The target is a MIP18 family-like domain-containing protein from Archaea.

Target sequence: MPTEEEVEEQLREVIDPELDINIVDLGLVREIDIEDDRVEILMTLTTPGCPLHSVFDEMVRQEVGGLPGVNEVDVELTFEPRWTPEEMSDEARNEIGHLPGMAGGF

Starting minibinder sequence: SRYRDRALRIYRRFRRTGDLDALDRSLEDLRRDVRRVSHQLSRMSAEAIERGFRRLHEQIEAAQRRGGRFSDREMKRSRQRFMFLMGLLAQLQ

Here is the predicted structure of the unmutated complex.
């Protein structure tokens, strides 16, 4: 049975293509629920209505499904509450501050 | 989408060959063809597709400057960028 820490570590391998920052540090992961060999992940996106949610779903399932002891991965999206930049880690906010054209946030 | 399928074939060839020059040329050819049909897309989708091509190109150029191949981490990153690009291109006929 995987640990929440192991699942979170795999989720850090999933990168948002707009920001070049992993989805954990962006604050997109809302809940991780582990029951035996099943992992359920509740997450959000920075932009509701983006056509890429199915790609995020596939990438999350691939990274987490690669863990020993994981046989099922379910991913749910929510936009309540909407994501805001305050959900980012301090490291992620510092990274954005160094990118040209991205200073000052969202 | 024939554009999504073409992107997938480009990626699969690159995985077999590791040839960054061929990857760059094939992506530029695809990008040009996609621009000719971009009227099928919302402005947001067309802009996201252009950013996807640009980010792949930048990754390829950076690797070419370092000696012409991706590290294992860069390979994983390129796969994710291709997945996003293909997801966007699926909107095209």
């Amino acid at each position: 049975m995987p640990t929440e820490e192991e699942v979170e570590e795999q989720l850090r391998e999933v990168i948002d293509p707009e920001l070049d920052i992993n989805i954990v540090d962006l604050g997109l992961v809302r809940e991780i629920d582990i029951e035996d060999d099943r992992v359920e992940i509740l997450m959000t996106l920075t932009t509701p209505g983006c056509p890429l949610h199915s790609v995020f779903d596939e990438m999350v399932r691939q990274e987490v499904g690669g863990l020993p002891g994981v046989n099922e991965v379910d991913v749910e999206l929510t936009f309540e509450p909407r994501w805001t930049p305050e959900e980012m880690s301090d490291e992620a906010r510092n990274e954005i501050g160094h990118l040209p054209g991205m200073a000052g946030g969202f | 989408s024939r554009y999504r399928d073409r992107a997938l074939r480009i990626y699969r060839r690159f995985r077999r060959t590791g040839d960054l020059d061929a990857l760059d040329r094939s992506l530029e050819d695809l990008r040009r063809d996609v621009r000719r049909v971009s009227h099928q897309l919302s402005r947001m989708s067309a802009e996201a597709i252009e950013r996807g091509f640009r980010r792949l190109h930048e990754q390829i150029e950076a690797a070419q400057r370092r000696g012409g191949r991706f590290s294992d981490r860069e390979m994983k990153r390129s796969r994710q960028r291709f997945m996003f690009l293909m997801g966007l291109l699926a909107q095209l006929q």

Every structure and every effect on binding described here is a computational prediction, not a measurement.

The first mutant combines I49→V and R51→H in binder helix 3. I49 has no stable contact with the target, whereas R51 forms a salt bridge with target E18. Predicted affinity is about the same, and the starting design remains the running best. H51 hydrogen-bonds to the backbone of target P17, while binder R55 loses its backbone hydrogen bonds to target P17 and E18. These polar contacts appear to be exchangeable at little cost.

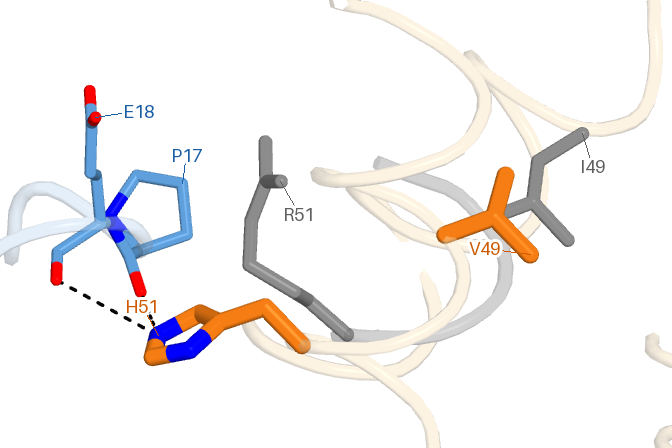
R51→H and I49→V near target P17 and E18, with old side chains in gray, new ones in orange and target residues in blue. Only one of the repeated predictions is pictured each time, with dashes for its possible hydrogen bonds; the text counts only contacts that most of the models share.

The next mutant pairs R55→T with L88→F. R55 hydrogen-bonds to the backbone of target P17 and E18, and L88, in helix 4, rests against target P51 and L52. The predicted effect is negative. No reliable binding pose emerges, so contacts cannot explain the loss, and either mutation could be responsible.

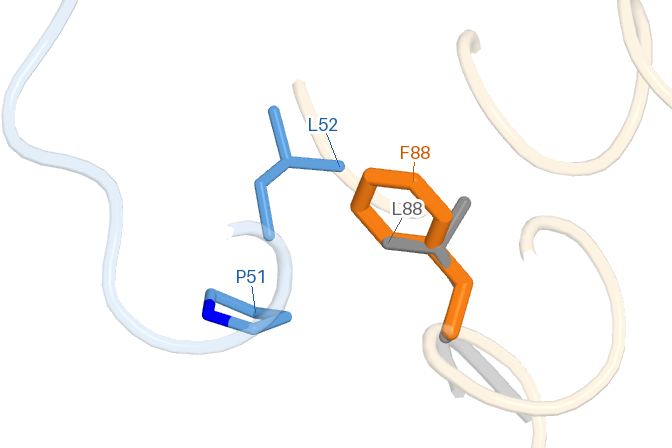
L88→F with target P51 and L52.

R73→N replaces a helix 4 arginine that only grazes target E13. The mutant comes out level with the running best in the prediction. N73 makes no lasting contact, and binder R55 loses its hydrogen bond to the target P17 backbone. In this design, the charge at position 73 seems to contribute little.

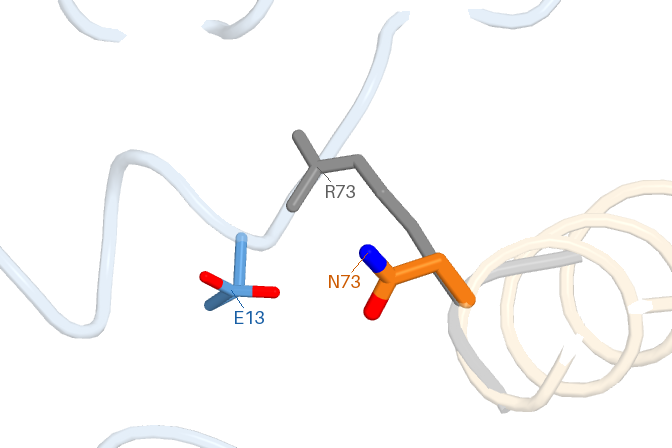
R73→N with target E13.

F84→W enlarges a helix 4 ring that sits among target P17, L52, V55, F56 and M59. The predicted effect is neutral, and the mutation is not kept. W84 retains most of these neighbors, but leaves M59 and reaches target E18, to which it hydrogen-bonds. Binder R77 loses its salt bridge to target D20. This hydrophobic patch apparently accepts a larger aromatic side chain, with gains and losses roughly canceling.

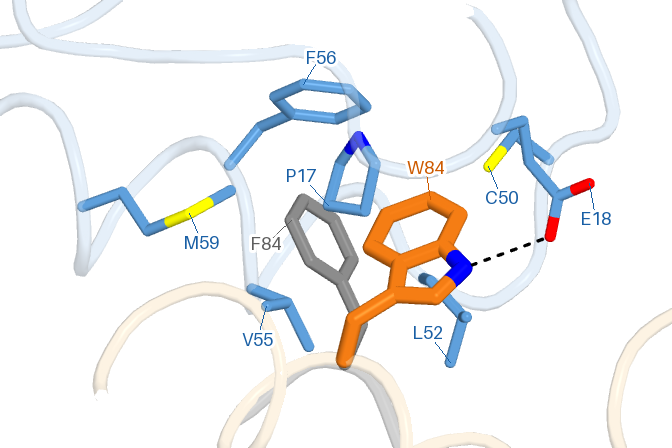
F84→W among target P17, E18, C50, L52, V55, F56 and M59.

R55→Q removes the charge from the helix 3 residue that hydrogen-bonds to the backbone of target P17 and E18. Predicted affinity holds steady. Q55 keeps the bond to P17, which suggests that a neutral hydrogen-bond donor can stand in for arginine in the starting design.

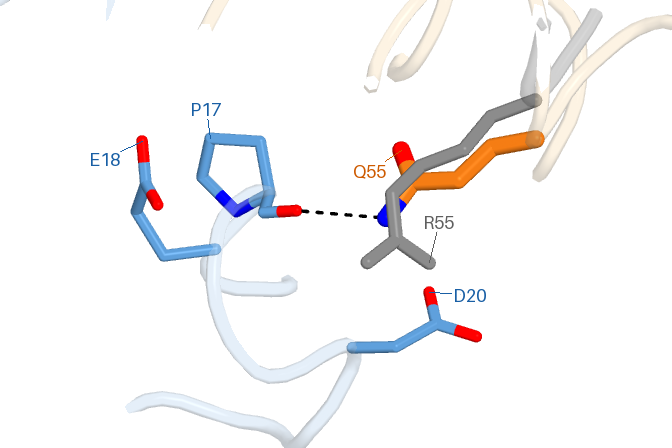
R55→Q with target P17, E18 and D20.

R73→K changes the arginine at the edge of target E13 to another positively charged residue. In the prediction, the mutant is neither ahead nor behind. K73 has no persistent target contact, and, as with asparagine, giving up so marginal an interaction seems to cost little.

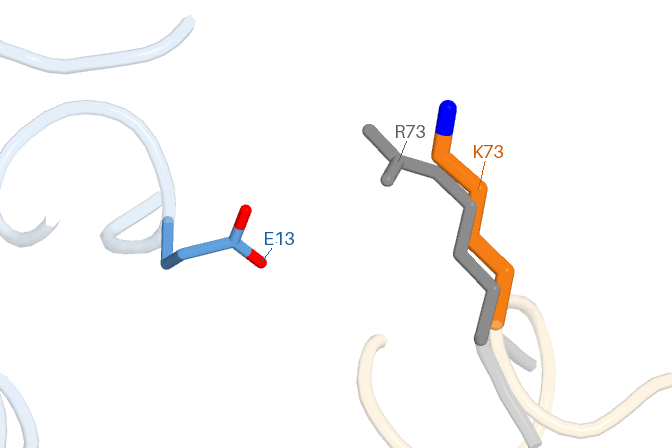
R73→K with target E13.

M83→L alters a helix 4 methionine that lies against E58 and M59 on a target helix. Predicted affinity falls. The complex cannot be modeled with confidence, leaving the new contacts unknown. Because both side chains are hydrophobic, shape is a plausible cause: flexible, unbranched methionine may follow a surface that branched leucine cannot.

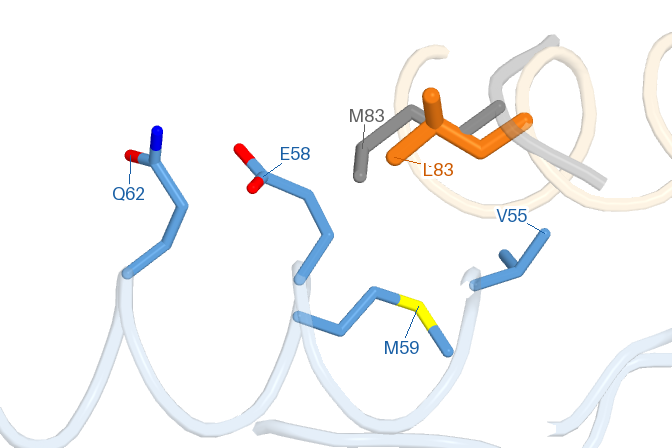
M83→L with target V55, E58, M59 and Q62.

Q91→M swaps a polar helix 4 residue that lightly brushes target P51 for a nonpolar one of similar length. This mutant comes out behind in the prediction. It has no dependable pose, so the reason is unclear, but added hydrophobicity beside a proline is evidently no guarantee of a gain.

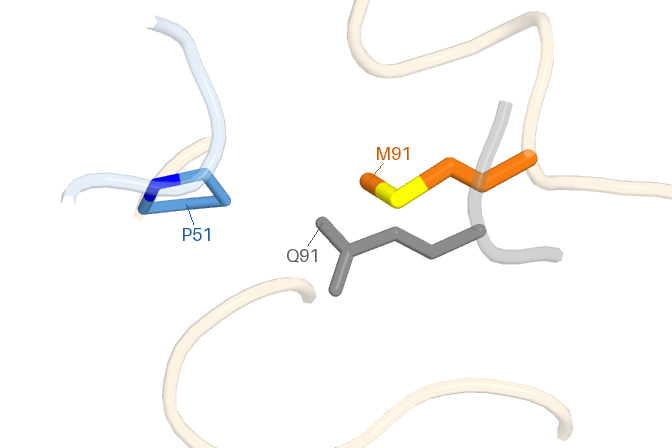
Q91→M with target P51.

M83→L is next combined with G87→L, one helical turn away. M83 contacts target E58 and M59, while G87 scarcely reaches target V55. The predicted effect is negative, and the binder's placement is again uncertain. M83→L is already unfavorable alone, so the result shows only that leucine at position 87 does not rescue it.

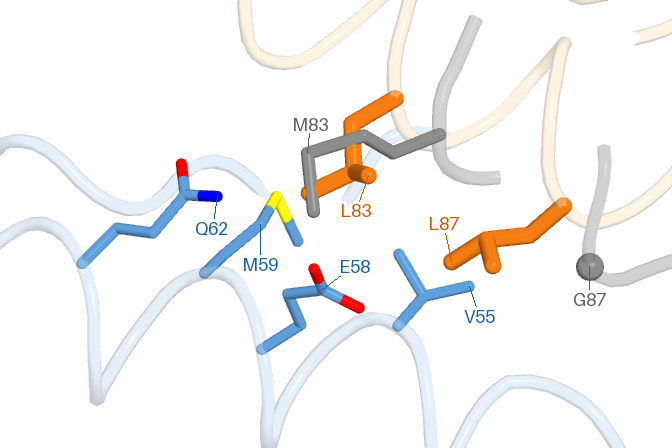
M83→L and G87→L with target V55, E58, M59 and Q62.

R51→T puts a short polar side chain in place of the arginine that pairs with target E18. Predicted affinity is essentially unchanged, and the starting design is still the running best. T51 only skims target P17 and E18, while binder R55 settles against target D20. As in the earlier mutant with histidine here, the salt bridge looks dispensable, perhaps because water competes well for these charges.

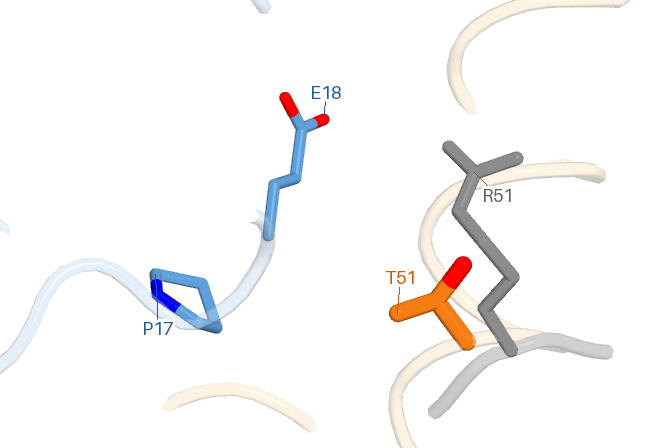
R51→T with target P17 and E18.

A48→L extends a small helix 3 side chain that makes only glancing contact with target E18. Predicted affinity rises, and this mutant becomes the running best. L48 lies against E18, while binder R55 and Q91 make closer contact with target D20 and P51, respectively. Binder R51 trades its salt bridge with E18 for a backbone hydrogen bond, R55 loses its bond to the E18 backbone, and R79 loses its salt bridge to target E63. Leucine probably fills space beside the target loop, and the closer fit seems to outweigh the lost polar contacts.

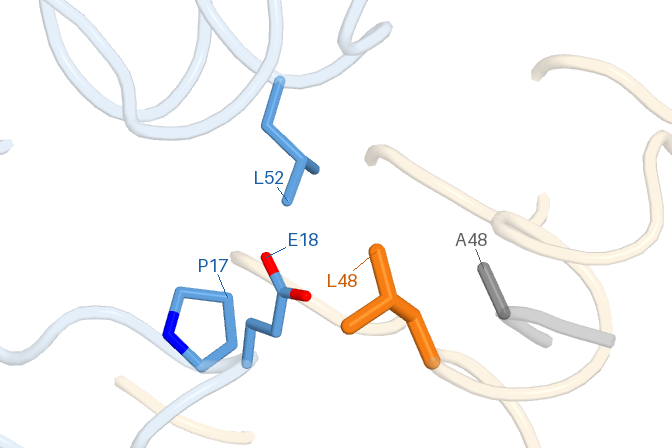
A48→L with target P17, E18 and L52.

With L48 in place, M44→L and K76→S are introduced together. M44, in helix 3, touches target loop residues T47 and C50, and K76, in helix 4, forms salt bridges with target E13 and E63. The pair comes out behind in the prediction. Neither new side chain holds a target contact, although binder Q80 gains a hydrogen bond to the backbone of target I15. Lost packing, lost charge pairing or both could account for the decline.

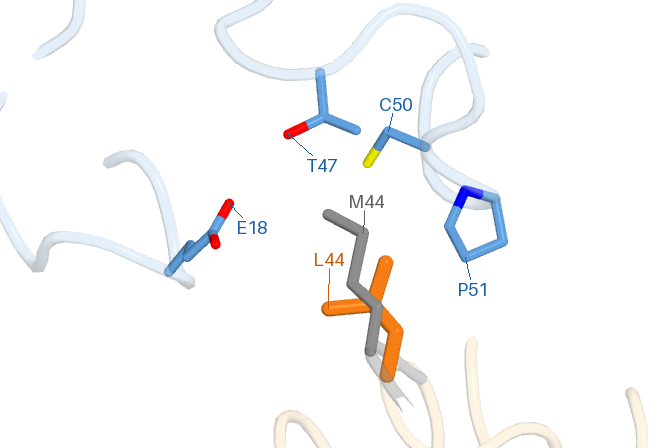
M44→L with target E18, T47, C50 and P51.

F84→Q substitutes a polar amide for the ring surrounded by target P17, L52, V55, F56 and M59. Predicted affinity falls sharply. Q84 hydrogen-bonds to the backbone of target I15 and still meets P17, V55 and M59, but no longer reaches target L52 or F56. Binder Q91 also loses its packing against target P51. Given that tryptophan is tolerated in the starting design, this patch likely needs a large nonpolar surface, for which a new hydrogen bond is a poor substitute.

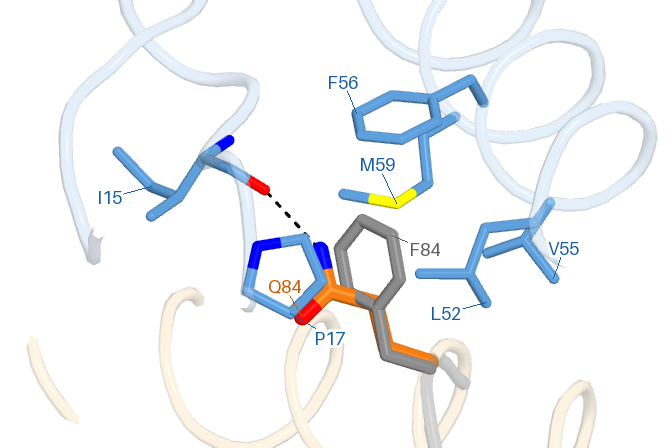
F84→Q among target I15, P17, L52, V55, F56 and M59.

R73→K is now made in the L48 design, where R73 forms a salt bridge with target E13. Here the predicted effect is negative. K73 does not hold on to the target, and binder R55 loses both its packing and its salt bridge with target D20. The contrast with the earlier neutral result probably arises because arginine now has an interaction to lose, one that the shorter lysine does not reproduce.

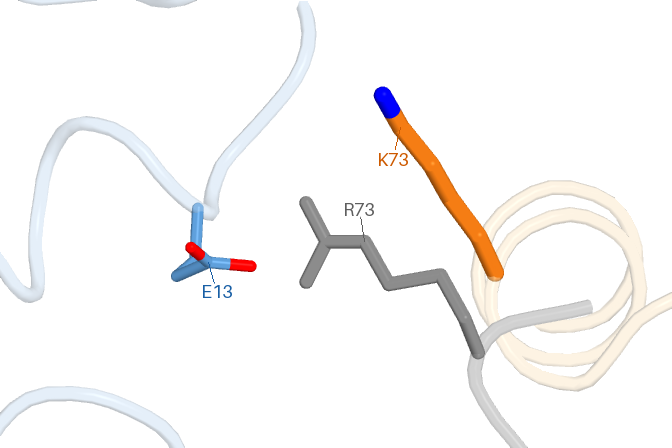
R73→K beside target E13.

G52→L adds a side chain at a helix 3 position of the binder that has no consistent target contact. The mutant comes out far ahead in the prediction and becomes the running best, carrying L48 and L52. The new leucine makes only faint contact with target P17, and binder R55 loses its packing against target D20, so the contacts do not explain so large a gain. One possibility is that replacing flexible glycine with helix-favoring leucine steadies helix 3 in its binding conformation.

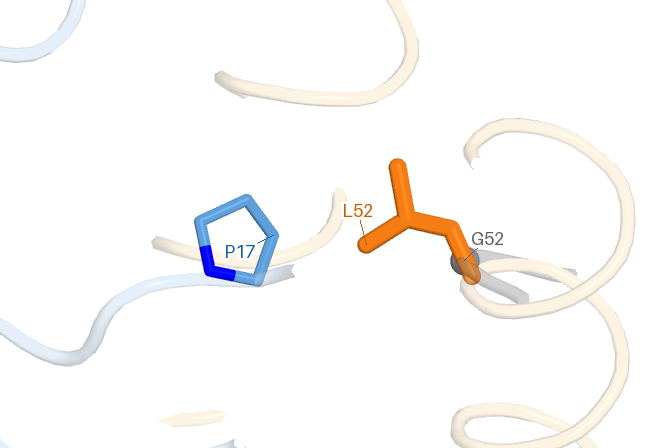
G52→L with target P17.

The following mutant combines M44→H and R51→H. In the running best, M44 touches target T47, while R51 lies along target E18 and hydrogen-bonds to its backbone. The predicted effect is positive, and both histidines are carried forward. H44 contacts target T47 and C50, and H51 hydrogen-bonds to target D20 and the P17 backbone. Binder L48 and L88 also gain packing against target P17 and P51, respectively. Compact rings that can both pack and hydrogen-bond may suit these loops, although neither mutation is tested alone, so the credit cannot be divided.

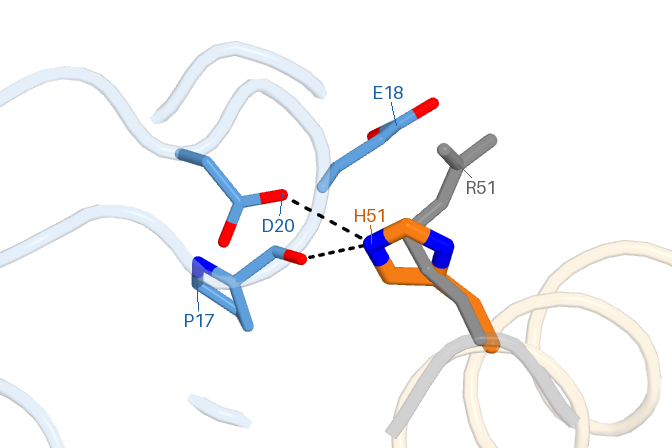
R51→H with target P17, E18 and D20.

R55→V and K76→I exchange charged side chains for branched hydrophobic ones. R55 forms a salt bridge with target D20, as K76 does with target E13 and E63. Predicted affinity falls, and neither mutation is kept. V55 hardly reaches D20, and I76 has no stable partner. Loss of charge pairing is a likely cause, and β-branched residues may also suit these helices less well, but the two positions cannot be judged separately.

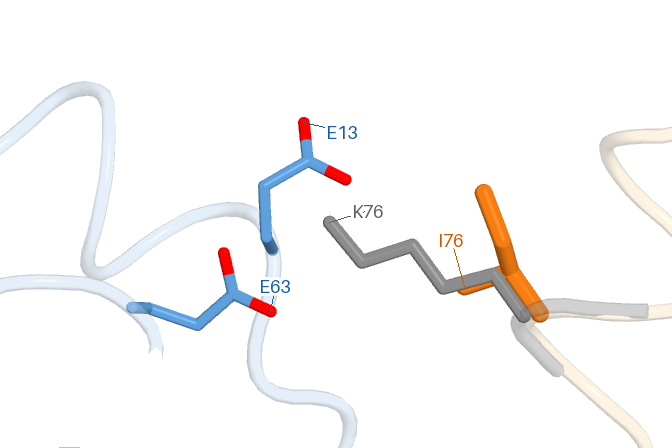
K76→I with target E13 and E63.

H51→Q replaces the histidine that hydrogen-bonds to target D20 and the P17 backbone. The prediction puts this mutant about even with the running best, which retains H51. Q51 merely brushes target P17 and E18, while binder R55 packs more closely against D20. Together with the earlier substitutions, this suggests that no particular polar bond from position 51 is essential.

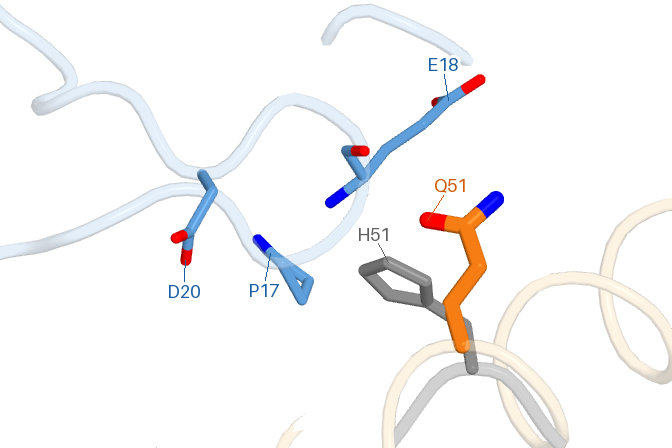
H51→Q with target P17, E18 and D20.

H44→Y places a larger ring where histidine meets target T47 and C50. Predicted affinity shows no clear change, and H44 stays. Y44 preserves those contacts and adds a hydrogen bond to target E18, while binder L88 loses contact with target P51. The site seems to accept either ring, with the added bond perhaps offset by the lost packing.

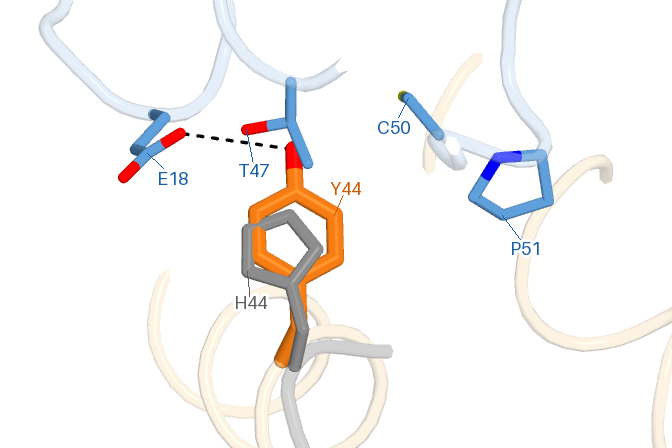
H44→Y with target E18, T47, C50 and P51.

The best design overall carries M44→H, A48→L, R51→H and G52→L. It comes out far ahead of the starting design in the prediction, and its interface is modeled with confidence.

Final minibinder sequence: SRYRDRALRIYRRFRRTGDLDALDRSLEDLRRDVRRVSHQLSRHSAELIEHLFRRLHEQIEAAQRRGGRFSDREMKRSRQRFMFLMGLLAQLQ

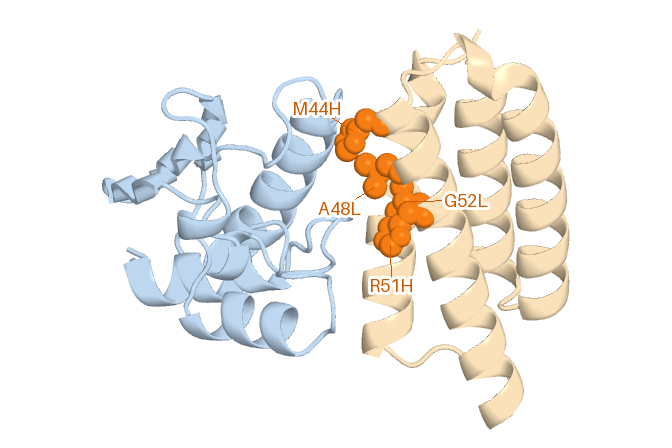
The whole final complex, with the target in pale blue, the binder in pale orange and the side chains that differ from the start as orange spheres.

Against this target, the predictions favor a hydrophobic center on binder helix 4. Position 84 calls for a large aromatic side chain, phenylalanine or tryptophan, in the patch formed by target P17, L52, V55, F56 and M59. Methionine is preferred to leucine at position 83, against target V55, E58 and M59. Binder L88 and Q91 extend the interface to target P51, with glutamine preferred to methionine at 91.

Around this center, the favored design meets the target's acidic residues with positive charge: binder R73 pairs with target E13, K76 with E13 and E63, and R55, R77 and R81 with D20. Binder R79 and Q80 add hydrogen bonds to target Q62 and the E13 backbone, respectively. The roles of positions 77, 79, 80 and 81 rest on modeled contacts alone. On helix 3, the predictions favor leucine over alanine at 48, beside target P17 and E18, and strongly favor leucine over glycine at 52, despite little direct contact. Histidine or tyrosine suits position 44, against target T47 and C50, while position 51 accepts several polar side chains.

The predictions argue most strongly against trading the ring at 84 for a polar side chain such as glutamine. They also disfavor leucine at 83, methionine at 91, and lysine at 73 once the arginine there pairs with target E13. Short, uncharged side chains at 55 and 76, leucine at 44 or 87 and phenylalanine at 88 warrant caution, although each appears only in a double mutant.